# Substitutions in a minibinder against the putative N-acetyltransferase YjcF

The target is YjcF, a putative bacterial N-acetyltransferase, and the sequence used may cover just one domain. The site consists of two helical stretches, a glycine-rich loop and the start of the chain.

Target sequence: MAVRIERDNFEDARYVRERVFVEEQGFENEFDETDAYPSTIHLTLYADGRLVGCARTFPDPDDPNVEGLTAPLAAVKDDAGARTCWVFGRLAVLPEARRGGFGTLLLAEAERVARERGAASMRLHAQCRAAGFYERAGYEQYGPVELDEHVEHVWMRKRL

Starting 64-residue binder: MKVEEFNFKLSENFSAQITLEEYDDGEKLLIIVILDKKGDIVHFSTIDDPEKIEILEDLLKELQ

Modelled complex:
């Protein structure tokens, strides 16, 4: 099959996130201000021309390994990719396309994009039921289990 | 789900990332990605046939 990943189609990413997180999983606060940051990359995956999945990755404004903080990354123009940690999330595959390796492919692409932009590490706030997937991809849990709405989550990280 | 990853440098211009996924019901999926020097995907395929996966798994483990 032919696969293609786009890096700037938020409309298609929104469709997948509506289907999976809102409709299937019942999240009420799925979309946030991070979706609109200029540095945010919305990944969408197409298999034989069909949209099958999405993910999101962006430079970490709150990187625990970087002193200084935490403004929206409206521009990285003078920073030339100086961020060393990126955040991954919103990994979703449409129900009809699951068990096709598309989640693995989206995660690998996000890591590749982050490395291209100078990232030394990646972290994510995984639903606990997905922690096994990320552990086998080389992520380690750190910090406590927390609720995000109705779903338990845990922070995980990986050096790229 | 269990995941094993196998990485190979095929040539100066191409590498392979091969992933074995095993689901909780015992079903397996072998995912084959070939990347060029820029990191672009130039091949993607999957194998879900248990007999083919068994043979390939043994070969992949020998090559590591």
């Amino acid at each position: 099959m032919a696969v293609r990943i786009e890096r700037d189609n938020f409309e298609d990413a929104r469709y997948v996130r509506e289907r999976v997180f809102v409709e299937e999983q019942g999240f009420e606060n799925e979309f946030d201000e991070t979706d609109a940051y200029p540095s945010t990359i919305h990944l969408t995956l197409y298999a034989d021309g069909r949209l099958v999945g999405c993910a999101r990755t962006f430079p970490d404004p709150d990187d625990p390994n970087v002193e200084g903080l935490t403004a929206p990354l409206a521009a990285v123009k003078d920073d030339a990719g100086a961020r060393t940690c990126w955040v991954f999330g919103r990994l979703a595959v449409l129900p009809e396309a699951r068990r096709g390796g598309f989640g693995t492919l989206l995660l690998a692409e996000a890591e590749r994009v982050a490395r291209e932009r100078g990232a030394a590490s990646m972290r994510l706030h995984a639903q606990c039921r997905a922690a096994g997937f990320y552990e086998r991809a080389g992520y380690e849990q750190y910090g406590p289990v927390e609720l995000d709405e109705h779903v338990e989550h845990v922070w995980m990280r990986k050096r790229l | 789900m269990k995941v094993e990853e196998f990485n190979f440098k095929l040539s100066e211009n191409f590498s392979a990332q091969i992933t074995l996924e095993e689901y909780d019901d015992g079903e397996k999926l072998l995912i084959i990605v070939i990347l060029d020097k820029k990191g672009d995907i130039v091949h993607f395929s999957t194998i879900d046939d248990p007999e083919k996966i068994e043979i390939l798994e043994d070969l992949l483990k020998e090559l590591q």

The target's loop supplies R99, G100 and G101. One helix carries F102, T104, L105, A108, E109 and R112, the other G132, F133, R136 and A137, and the N-terminus adds M1, V3 and I5. Below, residues numbered 99 or higher are the target's, and lower ones are the binder's unless stated otherwise.

All structures and outcomes here are model predictions that have not been verified by experiment. Each candidate was built on and compared with the reference, the best design up to that point. The first reference was the starting binder, which had no reliable pose on the target.

## Candidate 1: Y23S and L29S

With Y23S and L29S, binding was predicted to weaken. Large side chains on the second and third strands became small and polar, plausibly removing useful packing surface. Neither design docked convincingly, so no particular contact could be blamed.

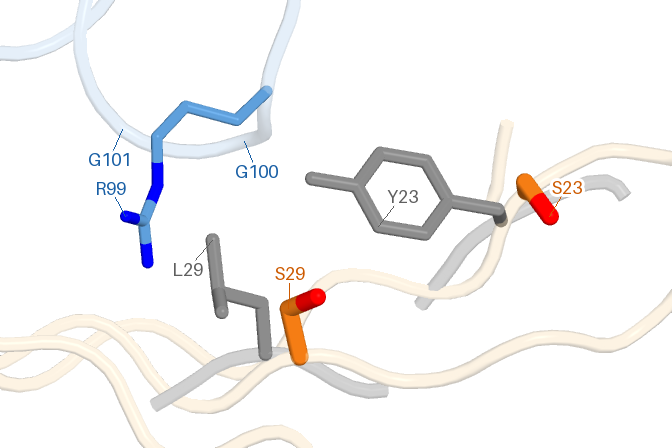
Y23S and L29S near target R99, G100 and G101, with old side chains in gray, new ones in orange and target residues in blue. These views use one predicted model apiece and draw its polar contacts as dashes; the text follows the consensus of the predictions, so the two can differ.

## Candidate 2: L35V and F44Y

L35V and F44Y yielded a binder predicted to be about equivalent to the reference. One shortened a third-strand side chain and the other added a hydroxyl on the fourth strand. The pose stayed uncertain, and the pair was dropped.

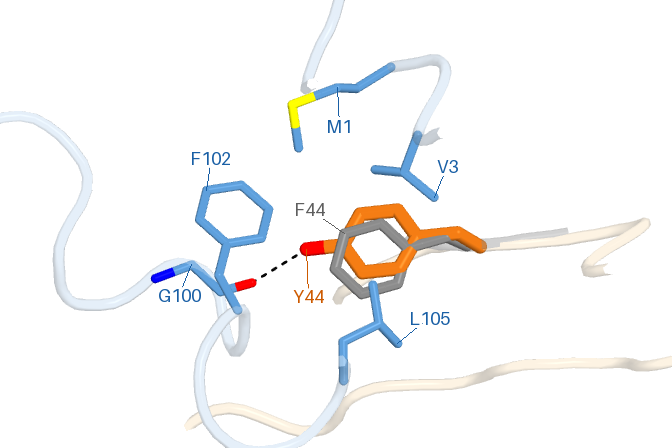
F44Y beside the target's M1, V3, G100, F102 and L105.

## Candidate 3: E21K and Y23V

Making E21K and Y23V would probably compromise binding. The second strand had a charge reversed and an aromatic ring removed. Extra positive charge might suit this arginine-bearing site poorly, but there was no dependable pose to check that against.

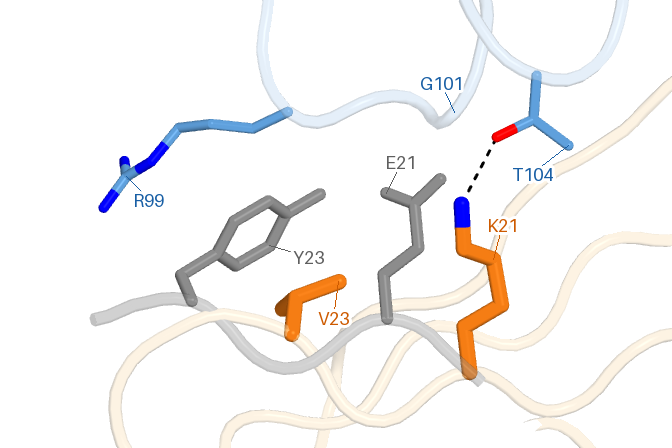
E21K and Y23V with target R99, G101 and T104.

## Candidate 4: Y23L and F44L

With Y23L and F44L applied, binding was presumably reduced. Both aromatic rings gave way to leucine, which is hydrophobic but smaller and not flat. The binder still found no settled position, leaving the cause open.

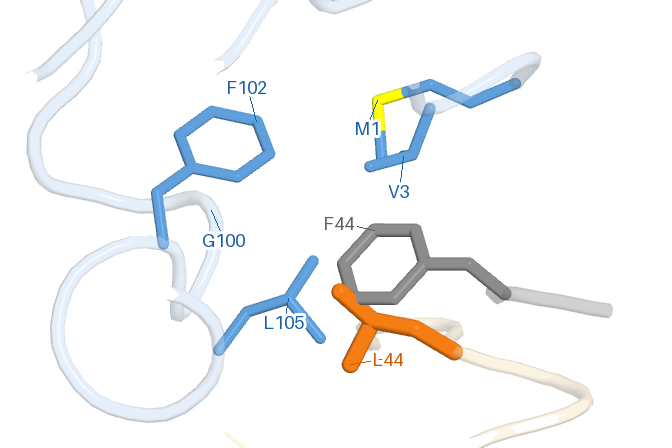
F44L among the target's M1, V3, G100, F102 and L105.

## Candidate 5: T19S and E21F

T19S and E21F gave a looser predicted binder. The second strand lost a strand-favoring threonine and traded a carboxylate for a bulky ring. Docking remained too uncertain to explain the decline.

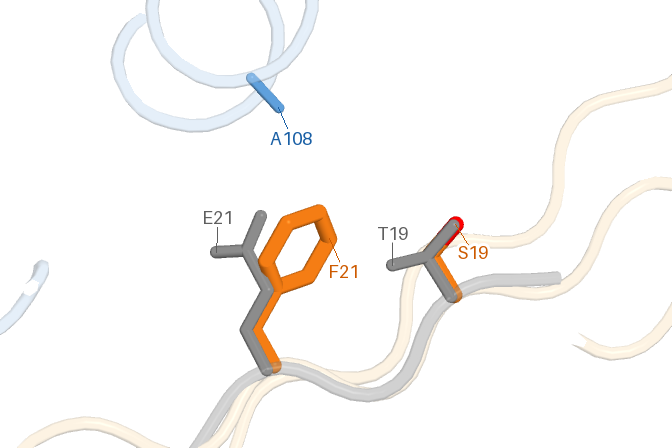
T19S and E21F near target A108, with the old binder overlaid on the new pose.

## Candidate 6: V3Y and L29T

V3Y and L29T would probably leave binding about where it was. A pose did emerge, with Y3 on the first strand lying against R136, and T29 touching R99 and hydrogen bonding to its backbone. These contacts brought no clear advantage, so the starting binder remained the reference.

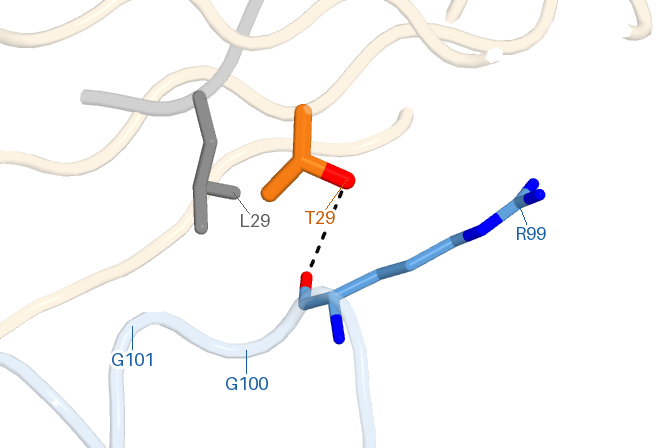
L29T beside target R99, G100 and G101.

## Candidate 7: Y23K, D25N and F44L

With Y23K, D25N and F44L, expected binding fell. The set removed two rings and a loop carboxylate and made the binder more positive. Without a trustworthy pose, these effects could not be separated.

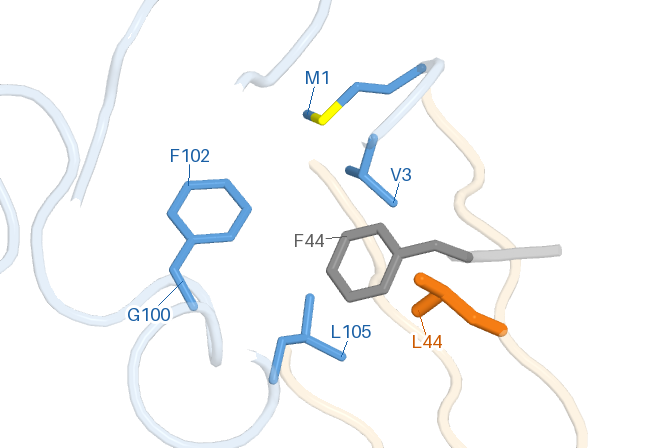
F44L with the target's M1, V3, G100, F102 and L105.

## Candidate 8: Q17M and F44Y

Q17M and F44Y yielded a tighter predicted binder, which became the reference. It had a defined pose, with M17 on the second strand resting against A108. Y44 packed against the target's M1, V3, F102 and L105 and hydrogen bonded to the G100 backbone.

Tyrosine suits such a spot because its ring covers nonpolar surface while its hydroxyl can reach an exposed backbone group. However, F44Y had brought no gain alongside L35V, so the credit belonged to the pair.

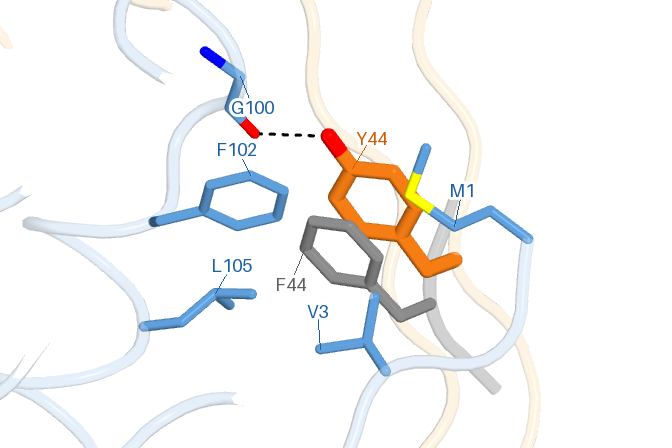
F44Y next to the target's M1, V3, G100, F102 and L105.

## Candidate 9: K2S, E27D and V33T

Introducing K2S, E27D and V33T would probably impair binding. Position 2 still touched R136, and D27 kept the salt bridge to R99. V33 had packed against L105, whereas the more polar T33 only grazed it, a plausible source of the loss. New contacts from I41 to L105 and between the backbones of Y44 and the target's M1 did not compensate.

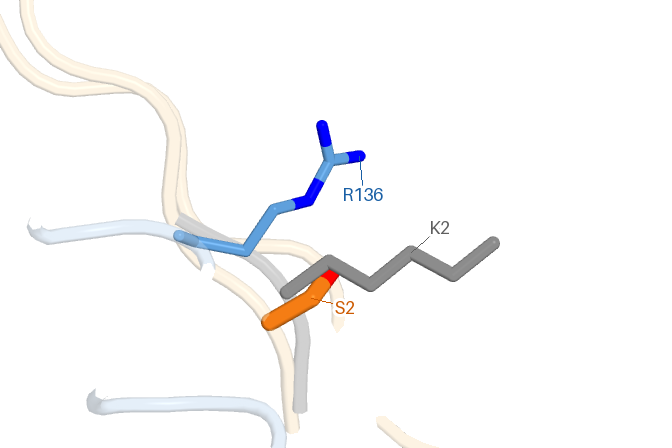
K2S beside target R136.

## Candidate 10: L29N and Y44F

With L29N and Y44F, predicted binding dropped sharply and the pose became unreliable. L29 had rested on R99 and G100, while Y44 had combined hydrophobic packing with its bond to G100. Phenylalanine lacks the hydroxyl and asparagine packs less well than leucine, so both could have contributed.

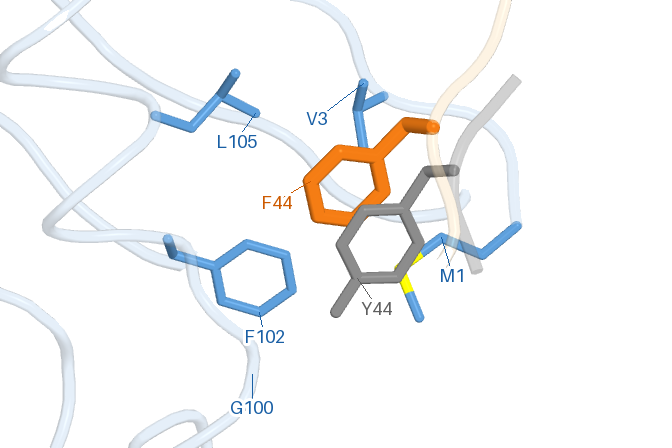
Y44F with the target's M1, V3, G100, F102 and L105.

## Candidate 11: E21W

E21W alone gave a much looser predicted binder. E21 had hydrogen bonded to T104, and with tryptophan there the model could no longer place the binder reliably. A large indole probably could neither fit at the start of this target helix nor replace the carboxylate as an acceptor.

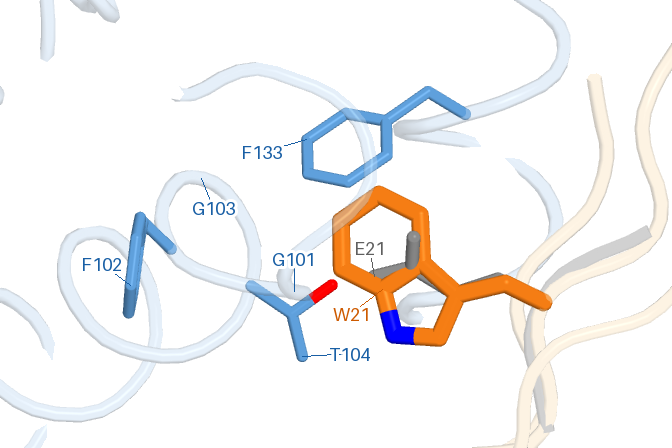
E21W near target G101, F102, G103, T104 and F133, with the variant overlaid on the earlier design's pose.

## Candidate 12: E57R

E57R would probably improve binding, and it was carried forward. Position 57 lies in the binder's helix, and neither residue made a lasting contact with the target. The contacts therefore offered no explanation, although an effect on the fold or overall charge was possible.

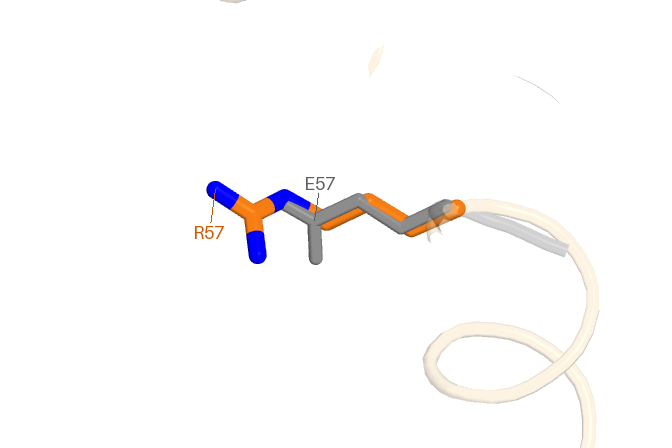
E57R, with no target residue close enough to be drawn.

## Candidate 13: D25E and I31P

With D25E and I31P, modelled binding was greatly reduced and the defined pose disappeared. D25 had formed a salt bridge with R99, and I31 had packed against G101. Proline lacks the backbone NH used in sheet pairing, making it the likelier culprit, though the longer glutamate was not tested separately.

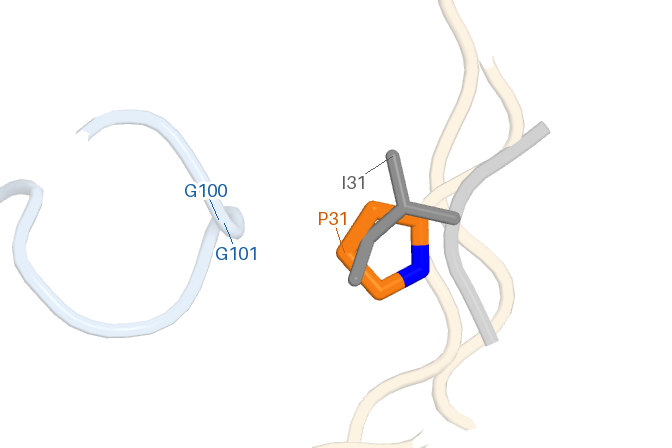
I31P beside target G100 and G101.

## Candidate 14: V3A and T19A

V3A and T19A yielded a stronger predicted binder and the next reference. Yet A3 lost the valine's packing on F133 and R136, A19 only brushed T104 where threonine had packed, and the binder's M1 left F133. The contacts did not account for the gain, though smaller side chains may have let the sheet sit more comfortably.

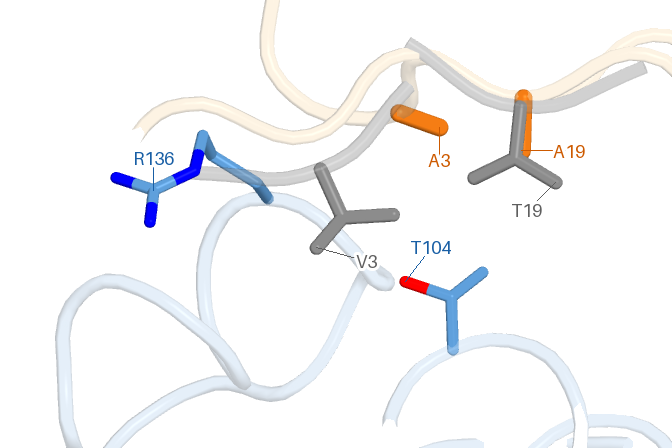
V3A and T19A near target T104 and R136, with the old binder overlaid on the new pose.

## Candidate 15: A19S and D25W

A19S and D25W would probably damage binding severely. No convincing pose survived. A19 had made only light contact with T104, whereas D25 had paired with R99, so replacing that acid with a bulky neutral ring seemed the more disruptive substitution.

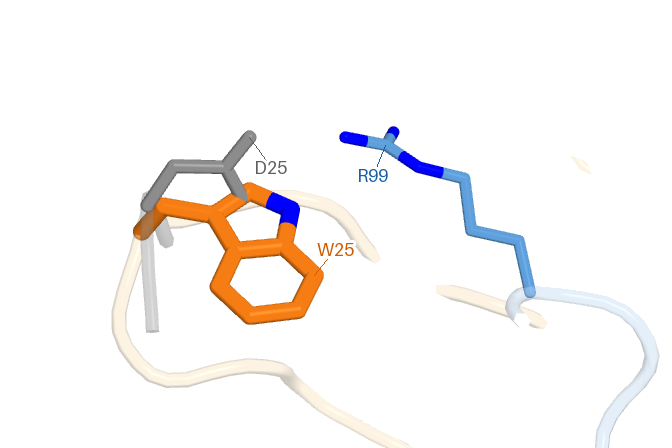
D25W beside target R99.

## Candidate 16: K2R and L29N

With K2R and L29N, binding was presumably weakened. R2 lost the lysine's glancing contact with A137 and G138. N29 exchanged packing on G100 for a hydrogen bond to the R99 backbone, which Y23 also bonded, and M17 reached L105. These additions apparently did not offset the losses.

Because L29N kept a pose here, Y44F looked more responsible for the collapse of candidate 10, although the backgrounds differed.

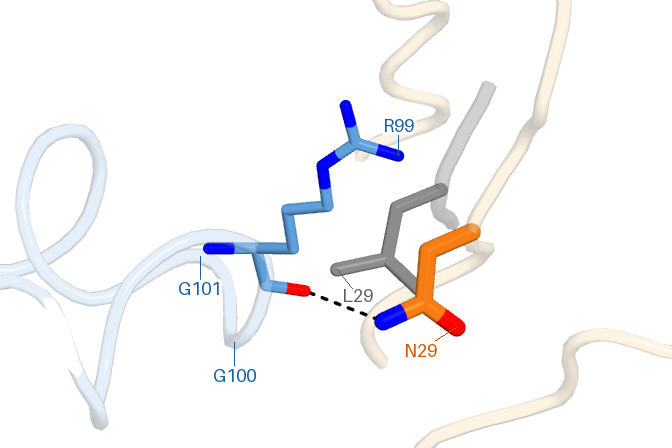
L29N with target R99, G100 and G101.

## Candidate 17: A3G and D25Y

A3G and D25Y produced a looser predicted binder. Position 3 stayed out of regular contact, while Y25 gave up the R99 salt bridge and found no partner. I31 gained packing on T104, but the lost charge pair and a flexible glycine in a strand may have outweighed it.

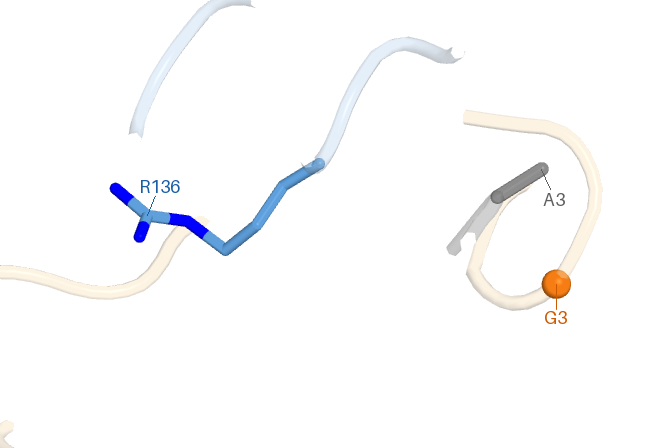
A3G near target R136.

## Candidate 18: E22D and V33M

Making E22D and V33M would probably weaken binding considerably. The contacts revealed little about why. D22 kept its packing and backbone hydrogen bond with R136, M33 still met L105, I31 gained T104, and the G39 backbone bonded to R112. Aspartate and methionine favor strands less than the residues they replaced, so the sheet itself may have suffered.

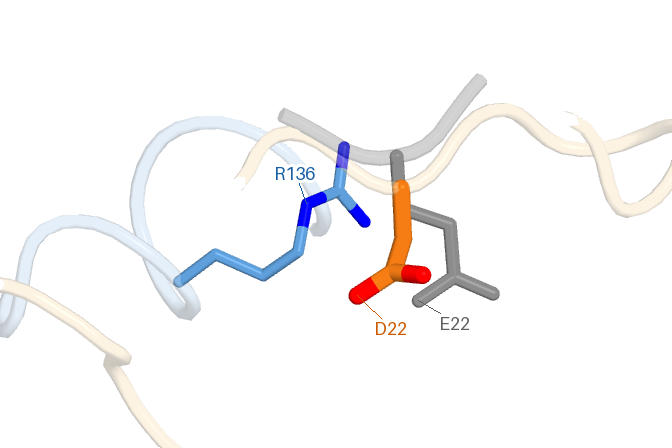
E22D beside target R136.

## Candidate 19: A3V, E5I and L20I

With A3V, E5I and L20I, predicted binding was enhanced, and all three were kept. The restored V3 packed on F133 and R136, and I5 met T104 where glutamate had made no stable contact. Position 20 remained out of contact. The binder's M1 also returned to F133, E4 formed a salt bridge with R136, and M17 added L105.

Beta-branched side chains suit strands and may have helped the sheet's edge settle onto the target, but no substitution was isolated.

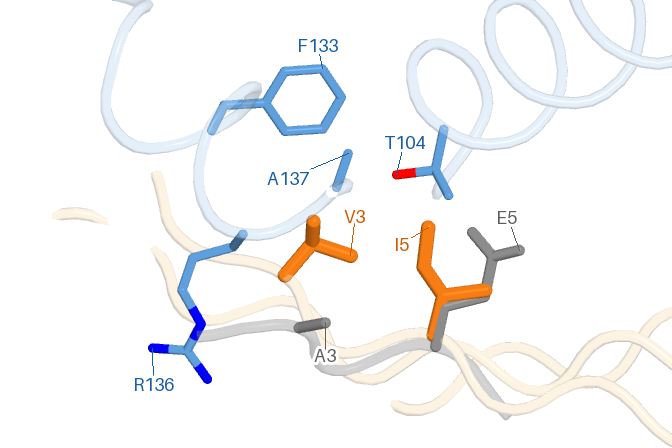
A3V and E5I with target T104, F133, R136 and A137, with the old binder overlaid on the new pose.

## The resulting design

Candidate 19 was the best overall, with a confidently modelled interface and far better predicted binding than the start. It carried E5I, Q17M, T19A, L20I, F44Y and E57R, with position 3 back at valine.

Final sequence: MKVEIFNFKLSENFSAMIAIEEYDDGEKLLIIVILDKKGDIVHYSTIDDPEKIEILRDLLKELQ

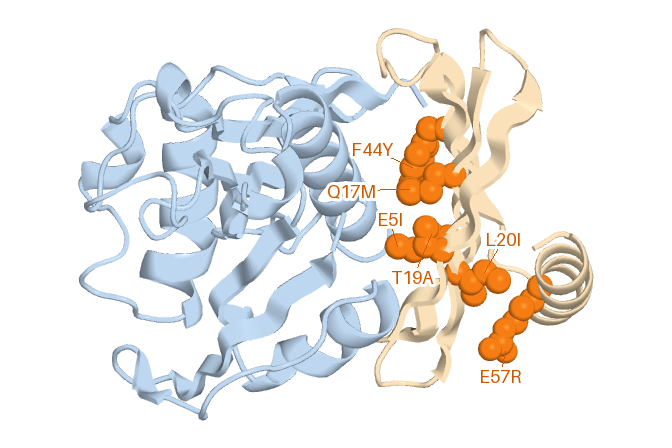
The final complex, with the target in pale blue, the binder in pale orange and side chains that differ from the start as orange spheres.

## What this target wants from a binder

The predictions favor a sheet with a hydrophobic face. Y44 sat against the target's M1, V3, F102 and L105, with a hydrogen bond to G100. Around it, M17 covered L105 and A108, V33 met L105, L29 and I31 lay over the loop glycines, and I41 touched the target's I5. At the sheet's edge, the binder's M1 and V3 reached F133 and its I5 reached T104, although position 3 also tolerated alanine.

They also favor well-placed acids: E21 for T104, D25 and E27 for R99, and E4 for R136. Y23 packed on R99, and the K38 backbone bonded to R112. Arginine was preferred to glutamate at 57, away from the interface.

The clearest thing to avoid is tryptophan at 21. Evidence from combined substitutions also argues against replacing Y23 or D25, removing the Y44 hydroxyl, putting proline at 31, or exchanging V33 for a polar or longer side chain. Extra contacts did not by themselves mean better predicted binding.